# Design review: a helical minibinder against a BrnT family toxin

The starting design is an 86-residue minibinder that lays its first helix across a bacterial BrnT family toxin, with its third helix reaching a neighbouring loop. All structures here are computer models, and each effect on binding is predicted from them rather than measured.

Target sequence: MNDMRFEWDNKKEKANIKKHGISFDEPRKVFFDENAIQFFDPDRSEDEDRFILLGISHKLRVLVVCHCFRKSETVIRIFSARKADKDEEIEYWRSKK

Starting design: NEIEDLRKMLLRFRAKEGKGKRLLAKIEKGEVKRSAEEVLKEMRKKVDEEVEKVPESVREKAKEALEKRFKRFEREAEEVFKKLEQ

Structure prediction before any mutation:
Amino acid sequence: MNDMRFEWDNKKEKANIKKHGISFDEPRKVFFDENAIQFFDPDRSEDEDRFILLGISHKLRVLVVCHCFRKSETVIRIFSARKADKDEEIEYWRSKK
Amino acid sequence: NEIEDLRKMLLRFRAKEGKGKRLLAKIEKGEVKRSAEEVLKEMRKKVDEEVEKVPESVREKAKEALEKRFKRFEREAEEVFKKLEQ
Repeated sequence: MNDMRFEWDNKKEKANIKKHGISFDEPRKVFFDENAIQFFDPDRSEDEDRFILLGISHKLRVLVVCHCFRKSETVIRIFSARKADKDEEIEYWRSKK
Repeated sequence: NEIEDLRKMLLRFRAKEGKGKRLLAKIEKGEVKRSAEEVLKEMRKKVDEEVEKVPESVREKAKEALEKRFKRFEREAEEVFKKLEQ
């Protein structure tokens, strides 16, 4: 069986860097945070299921990562990432209890 | 190695967890009808399946990691079904 892989659109990554200062390699590493919280994102889940992952990166900051699963759930596709706001950071740290 | 096996397991489980959270969202909106027992039983099965895929040497650590995530899912499911009782 093939391992899970990550993918993203290079144009979306460039836009994300311009808007948020975050490349997609950093949010990729949030997926390895055992304490990350995953949410289903119904507002963006019209044609395919989209999710939000709230978790800490290797740079020790909490990110909000928008993503989906593709190819029979063997691929994680990242659409955007930003720093969590204060309420989202509180939610993350509270969930570790 | 053992660390990579556990990391691969975590990524595979996130996909299954995501499907479970999508199901809870549909149940909450009344788009799908399922019992709490059925939903939790299915998620427990997915936990067991992922634990069996890792080498025996890391199975206790795998159980610990996924049990923590199952308990979080269980709490979320309970909140959804509580709302439906009202």

Early in helix 1, binder R7, L10 and L11 gather around target F32, and L11 also meets target M4, F6 and F31. Farther along, the helix passes target F69, Q38 and F40, while binder K8, K19 and R22 form salt bridges with target D3, E73 and D49. Helix 3 hydrogen-bonds to the target loop from E34 to A36. Below, target residues are always marked as such; all others belong to the binder.

## Step 1: A15->S

A15, in helix 1, rests its methyl group against target F69 and E73. Serine here is predicted to be strongly deleterious, and the starting design remains the running best. The variant cannot be placed reliably on the target, so its contacts are unknown. A hydroxyl may be costly to bury beside an aromatic ring.

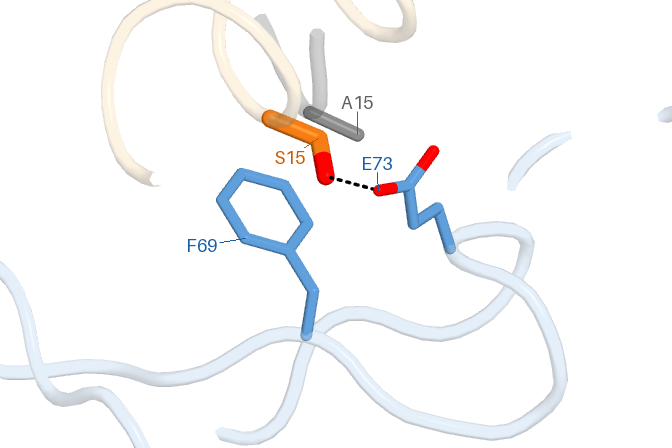
A15->S beside target F69 and E73, with the old side chain in gray, the new one in orange and target residues in blue. In every panel, a dashed line is a polar contact in that particular model; only those that persist from model to model count as bonds in the text.

## Step 2: R14->Y

R14, in helix 1, lies against target F31 and hydrogen-bonds to the backbone of target F31 and D33. The tyrosine variant is expected to be a stronger binder and becomes the running best.

Y14 contacts target F31, Q38, L53, H67 and F69, and hydrogen-bonds to target H67 and, through its own backbone, target Q38. Elsewhere, R72 gains target I37, L10 loses target F32, and R69 trades a backbone bond from target A36 to D33. This largely nonpolar pocket probably suits an uncharged, hydrophobic side chain better than arginine.

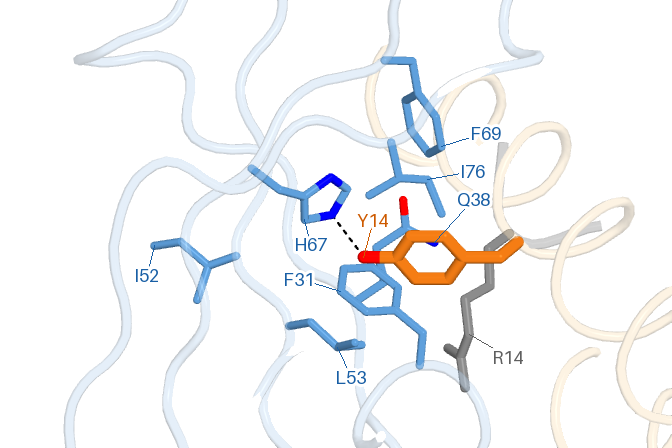
R14->Y among target F31, Q38, L53, H67 and F69.

## Step 3: A65->I

A65, in helix 3, only grazes target E34. Isoleucine is predicted to be beneficial and is carried forward with Y14. It packs against target E34, while K61 gains a salt bridge to that glutamate and L10 regains target F32. The larger side chain likely fills a gap between helix 3 and the target loop.

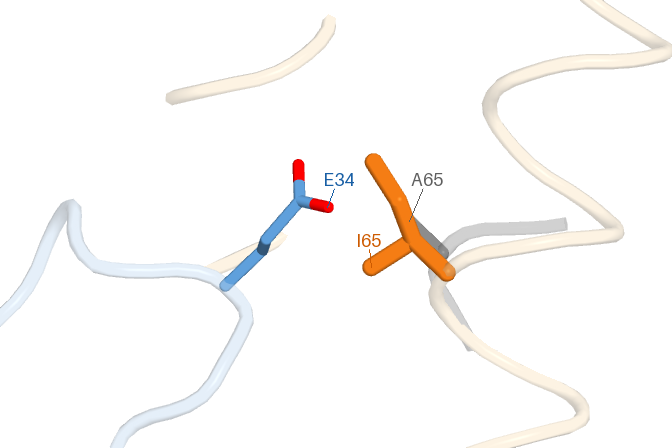
A65->I next to target E34.

## Step 4: K29->M

K29, far along helix 1, has no lasting contact with the target. The mutation to methionine is predicted to be neutral and is not kept. M29 brushes target P42, R72 gains a bond to the backbone of target N35, and K61 loses its salt bridge. The position seems too peripheral to contribute much.

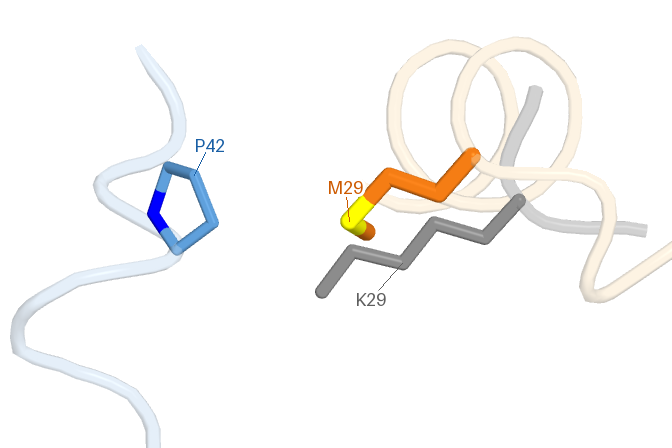
K29->M near target P42.

## Step 5: A15->I

Isoleucine replaces the alanine that sits against target F69 and E73. A weaker binder than the running best is expected, so A15 stays. I15 touches the same two residues, but L11 loses target F31. The extra bulk may prop the helix away from the hydrophobic patch one turn earlier.

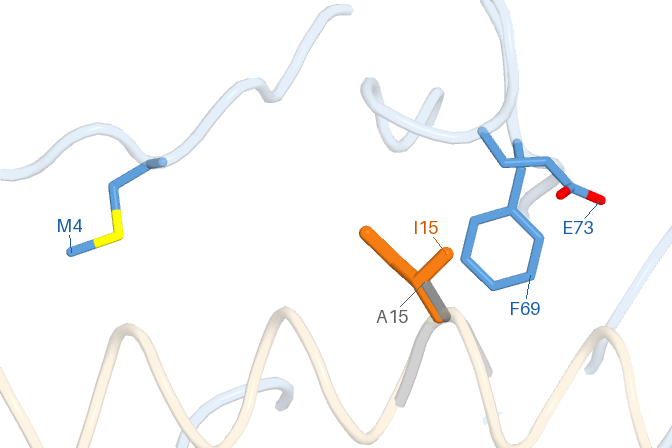
A15->I with target M4, F69 and E73.

## Step 6: A15->V

The same alanine, facing target F69 and E73, becomes valine. This is predicted to be neutral, leaving the running best unchanged. V15 keeps both contacts and adds target M4. With one carbon fewer than isoleucine, it apparently fits the available space, though the added contact brings no clear advantage.

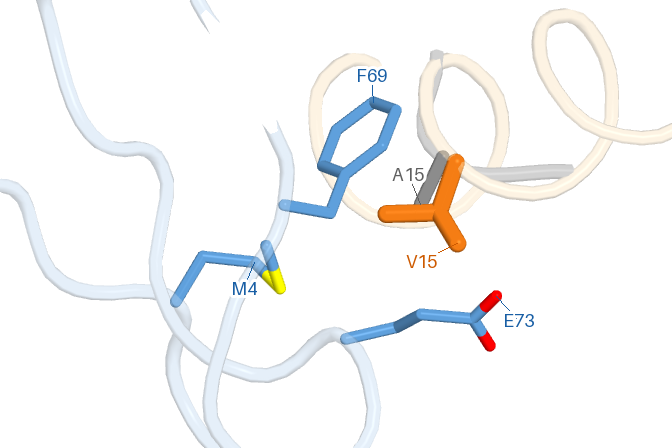
A15->V with target M4, F69 and E73.

## Step 7: A15->K

Lysine puts a long, charged side chain where A15 meets target F69 and E73. The mutation is predicted to be deleterious and is dropped. K15 forms a salt bridge with target E73, but K19 stops packing against that residue and E17 loses a hydrogen bond to target Q38. Taken together, the substitutions suggest that position 15 needs to be both small and nonpolar.

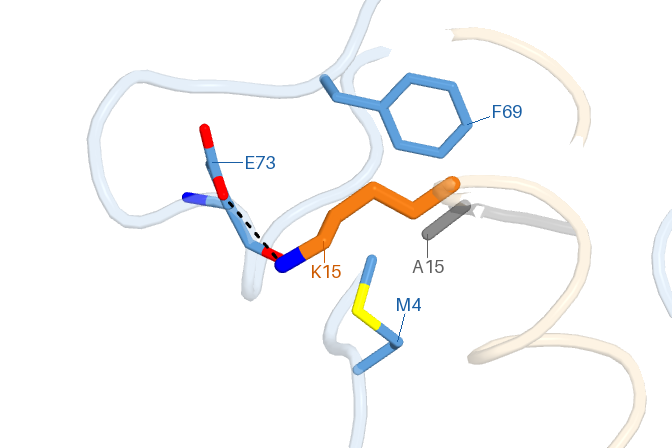
A15->K with target M4, F69 and E73.

## Step 8: I65->R

I65 leans on target E34 from helix 3. With arginine there, the design is expected to bind about as well as the running best, which retains I65. R65 keeps the packing and forms a salt bridge with target E34 as K61 loses its own, so one charge pair may simply replace another. Both isoleucine and arginine offer a reach that alanine lacks, which is probably what matters.

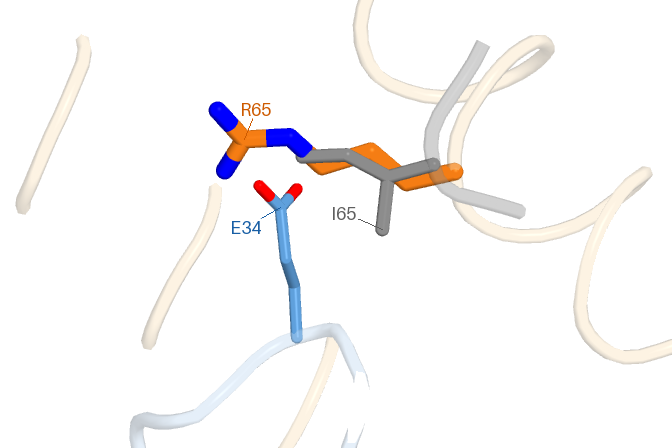
I65->R next to target E34.

## Step 9: R7->K

R7, early in helix 1, lies against target F32. Lysine preserves the charge, yet is predicted to be strongly deleterious, and R7 stays. Modelling yields no dependable arrangement of the complex. Arginine's flat guanidinium group may suit the aromatic ring better than lysine's amine, but there are no new contacts to confirm this.

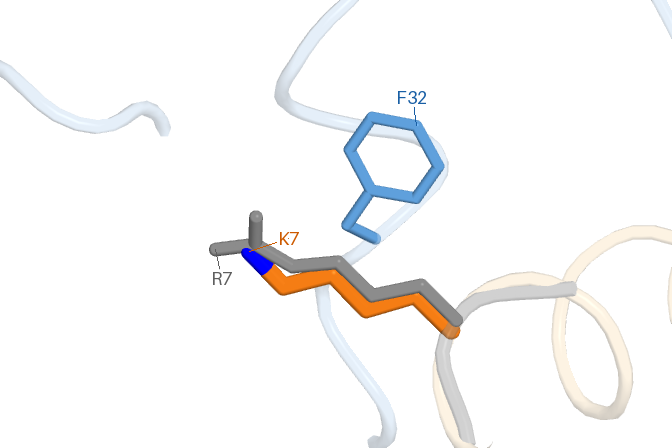
R7->K beside target F32.

## Step 10: Y14->R

Y14, in contact with target F31, Q38, L53, H67 and F69, reverts to arginine. The variant is expected to be a much weaker binder and is set aside. It has no trustworthy placement on the target, consistent with a pocket that disfavors charge. The starting design does dock with R14, however, so the size of the loss is not fully explained.

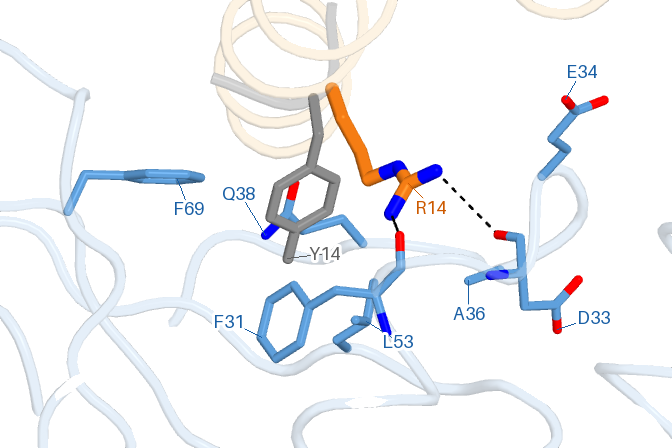
Y14->R among target F31, D33, Q38, L53 and F69.

## Step 11: K8->Y

K8, in helix 1, forms a salt bridge with target D3. Tyrosine is predicted to be highly deleterious, so the running best keeps lysine. No convincing bound structure emerges. Losing the charge pair could loosen this end of the helix, although the ring's bulk might equally be responsible.

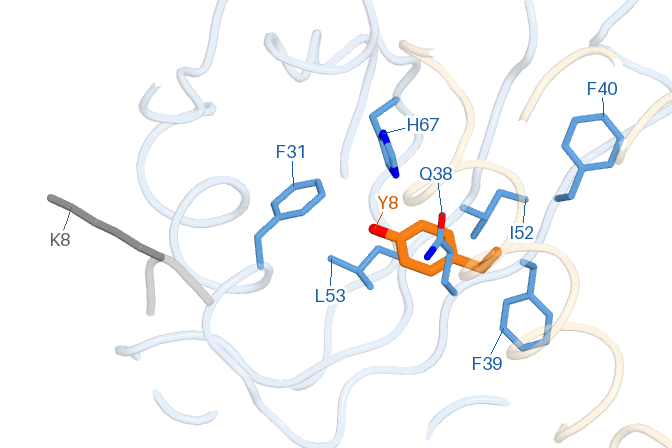
K8->Y, shown with target residues including F31, Q38, F40 and L53.

## Step 12: K16->V

K16 sits in helix 1 without any persistent target contact. Valine is predicted to be beneficial and joins Y14 and I65 in the running best. V16 does not engage the target either, though Y14 gains a hydrogen bond to the backbone of target F31. The effect is presumably indirect, and the contacts do not reveal its cause.

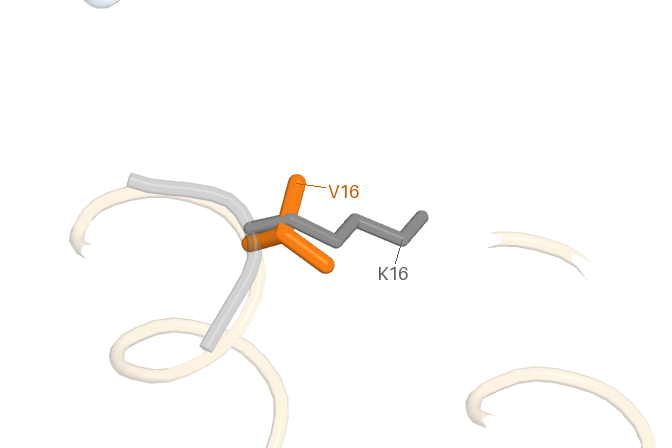
K16->V, with no target residue close enough to be drawn.

## Step 13: L11->V

L11 nestles among target M4, F6, F31 and F32. Shortening it to valine is predicted to be neutral, and leucine is retained. V11 reaches all the same residues, suggesting that this hydrophobic patch accepts some variation in aliphatic size.

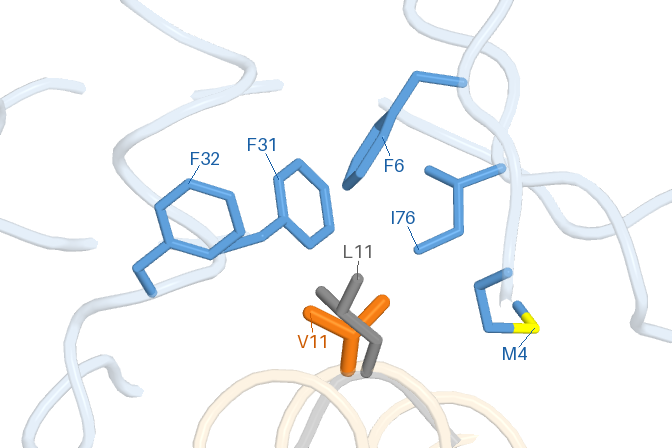
L11->V among target M4, F6, F31, F32 and I76.

## Step 14: E17->Y

E17, in helix 1, hydrogen-bonds to target Q38. The tyrosine variant is expected to be a weaker binder and is not carried forward.

Y17 packs against target Q38 instead. G18 and R69 gain hydrogen bonds, but K21 and Y14 lose theirs to the backbone of target Q38 and D33, respectively, and L11 loses target F31. Accommodating the ring seems to disturb how the helix sits.

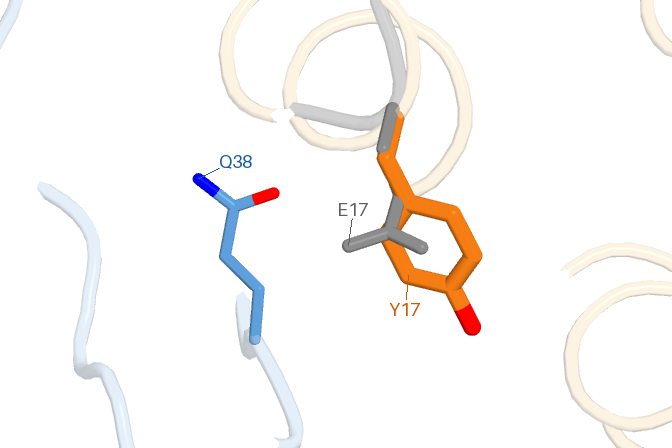
E17->Y beside target Q38.

## Step 15: R22->I

R22, in helix 1, lies along target F40 and D49, forming a salt bridge with the latter. Isoleucine is predicted to be deleterious, so arginine stays. I22 touches both residues and adds target F51, but the salt bridge disappears, as does the bond from E17 to target Q38. The extra hydrophobic contact probably cannot repay those polar losses.

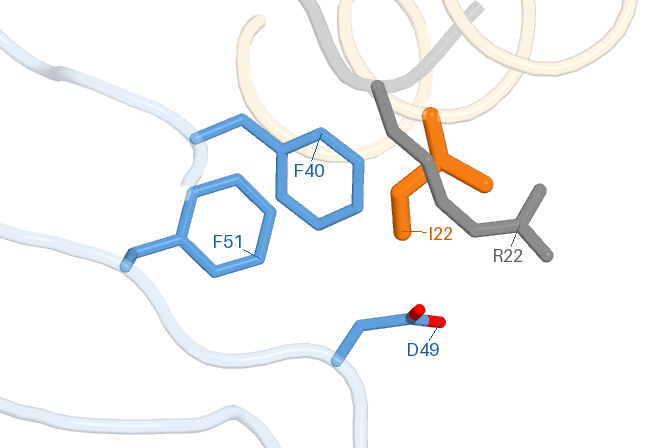
R22->I with target F40, D49 and F51.

## Step 16: R69->T

R69 reaches from helix 3 to hydrogen-bond with the backbone of target E34 and A36. With threonine, a much weaker binder is expected, and the running best stands.

T69 makes no sustained target contact, and the binder shifts position. L11 loses target F31, and Y14 loses its bonds to the backbone of target F31 and D33. The long arginine appears to be a tether that also helps position helix 1.

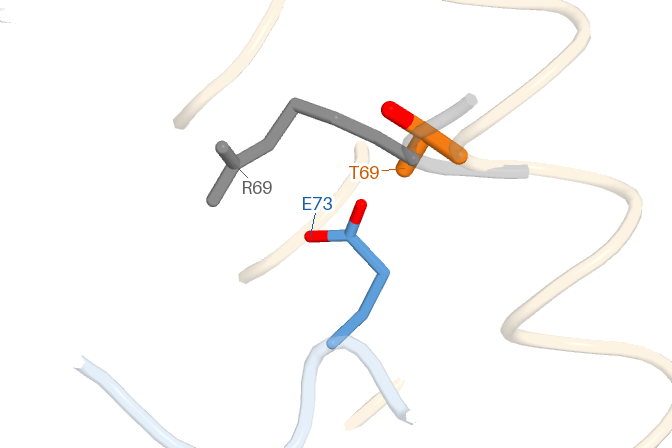
R69->T, shown with target E73.

## Step 17: R7->H

Histidine replaces the arginine resting on target F32. The change is predicted to be neutral and is not adopted. H7 maintains that contact. Histidine and arginine share a planar group that lysine lacks, so shape may matter more than charge, although the lysine variant also differs in lacking V16.

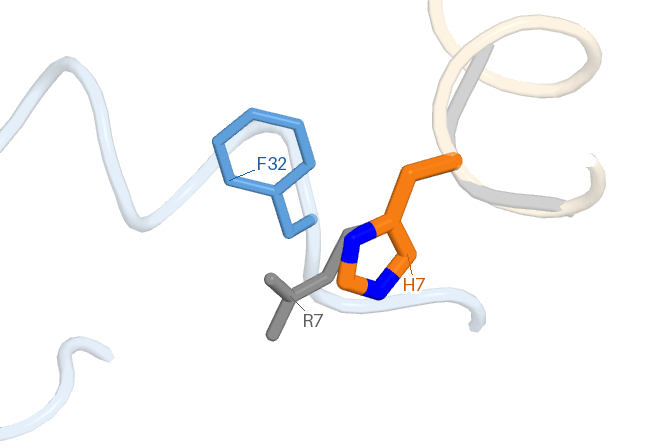
R7->H beside target F32.

## Step 18: R72->V

R72, in helix 3, hydrogen-bonds to the backbone of target A36 and touches target I37. Binding is expected to be essentially unchanged with valine, and R72 remains. V72 gives up both interactions while the other contacts hold, which suggests that this arginine is far more dispensable than R69.

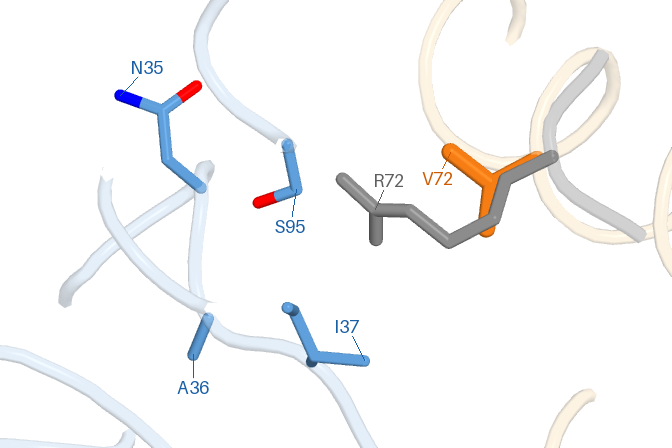
R72->V with target N35, A36, I37 and S95.

## Step 19: Y14->L

In the running best, Y14 contacts target F31, Q38, L53 and F69 and bonds to the backbone of target F31 and D33. Leucine is predicted to be neutral, so tyrosine stays.

L14 retains only the packing with target F31 and F69 and the bond from its own backbone to target Q38. Hydrophobic contact with these two rings therefore seems to matter more than tyrosine's hydroxyl or aromaticity.

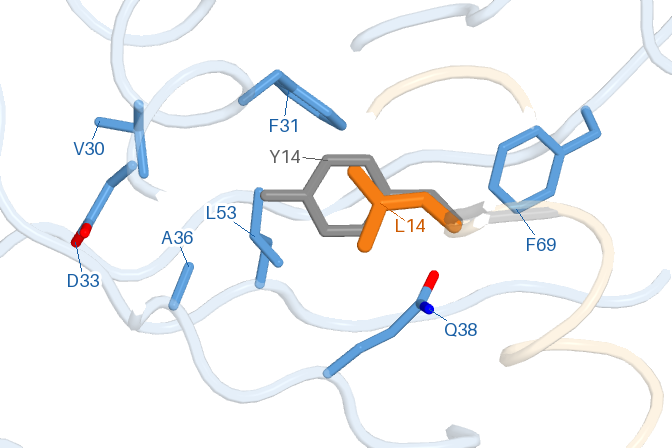
Y14->L among target F31, D33, Q38, L53 and F69.

## The design with R14->Y + K16->V + A65->I

The best design overall is the one from step 12. It is expected to be a much stronger binder than the starting design, and its interface is modelled with confidence.

Final sequence: NEIEDLRKMLLRFYAVEGKGKRLLAKIEKGEVKRSAEEVLKEMRKKVDEEVEKVPESVREKAKEILEKRFKRFEREAEEVFKKLEQ

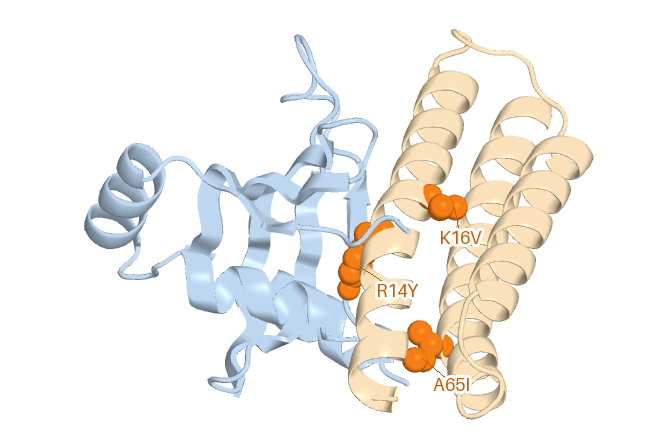
The whole final complex, with the target in pale blue, the binder in pale orange and the side chains that differ from the start as orange spheres.

## What this target wants from a binder

The predictions favor a hydrophobic centre on helix 1, facing target F31, F32 and F69. That means tyrosine or leucine at position 14, leucine or valine at 11, and alanine or valine at 15. At position 7, a planar side chain, arginine or histidine, suits target F32.

Around this centre, they favor keeping polar partners: K8 for target D3, E17 for target Q38 and R22 for target D49. On helix 3, they favor R69 bonded to the target loop's backbone, and isoleucine or arginine at 65 to reach target E34. Valine is preferred to lysine at 16 for reasons that remain unclear, while positions 29 and 72 each tolerate the substitution tried.

The changes predicted to weaken binding, and so best avoided, are arginine at 14, polar or bulky residues at 15, lysine at 7, a short side chain at 69, and trading the charged residues at 8, 17 or 22 for more hydrophobic ones.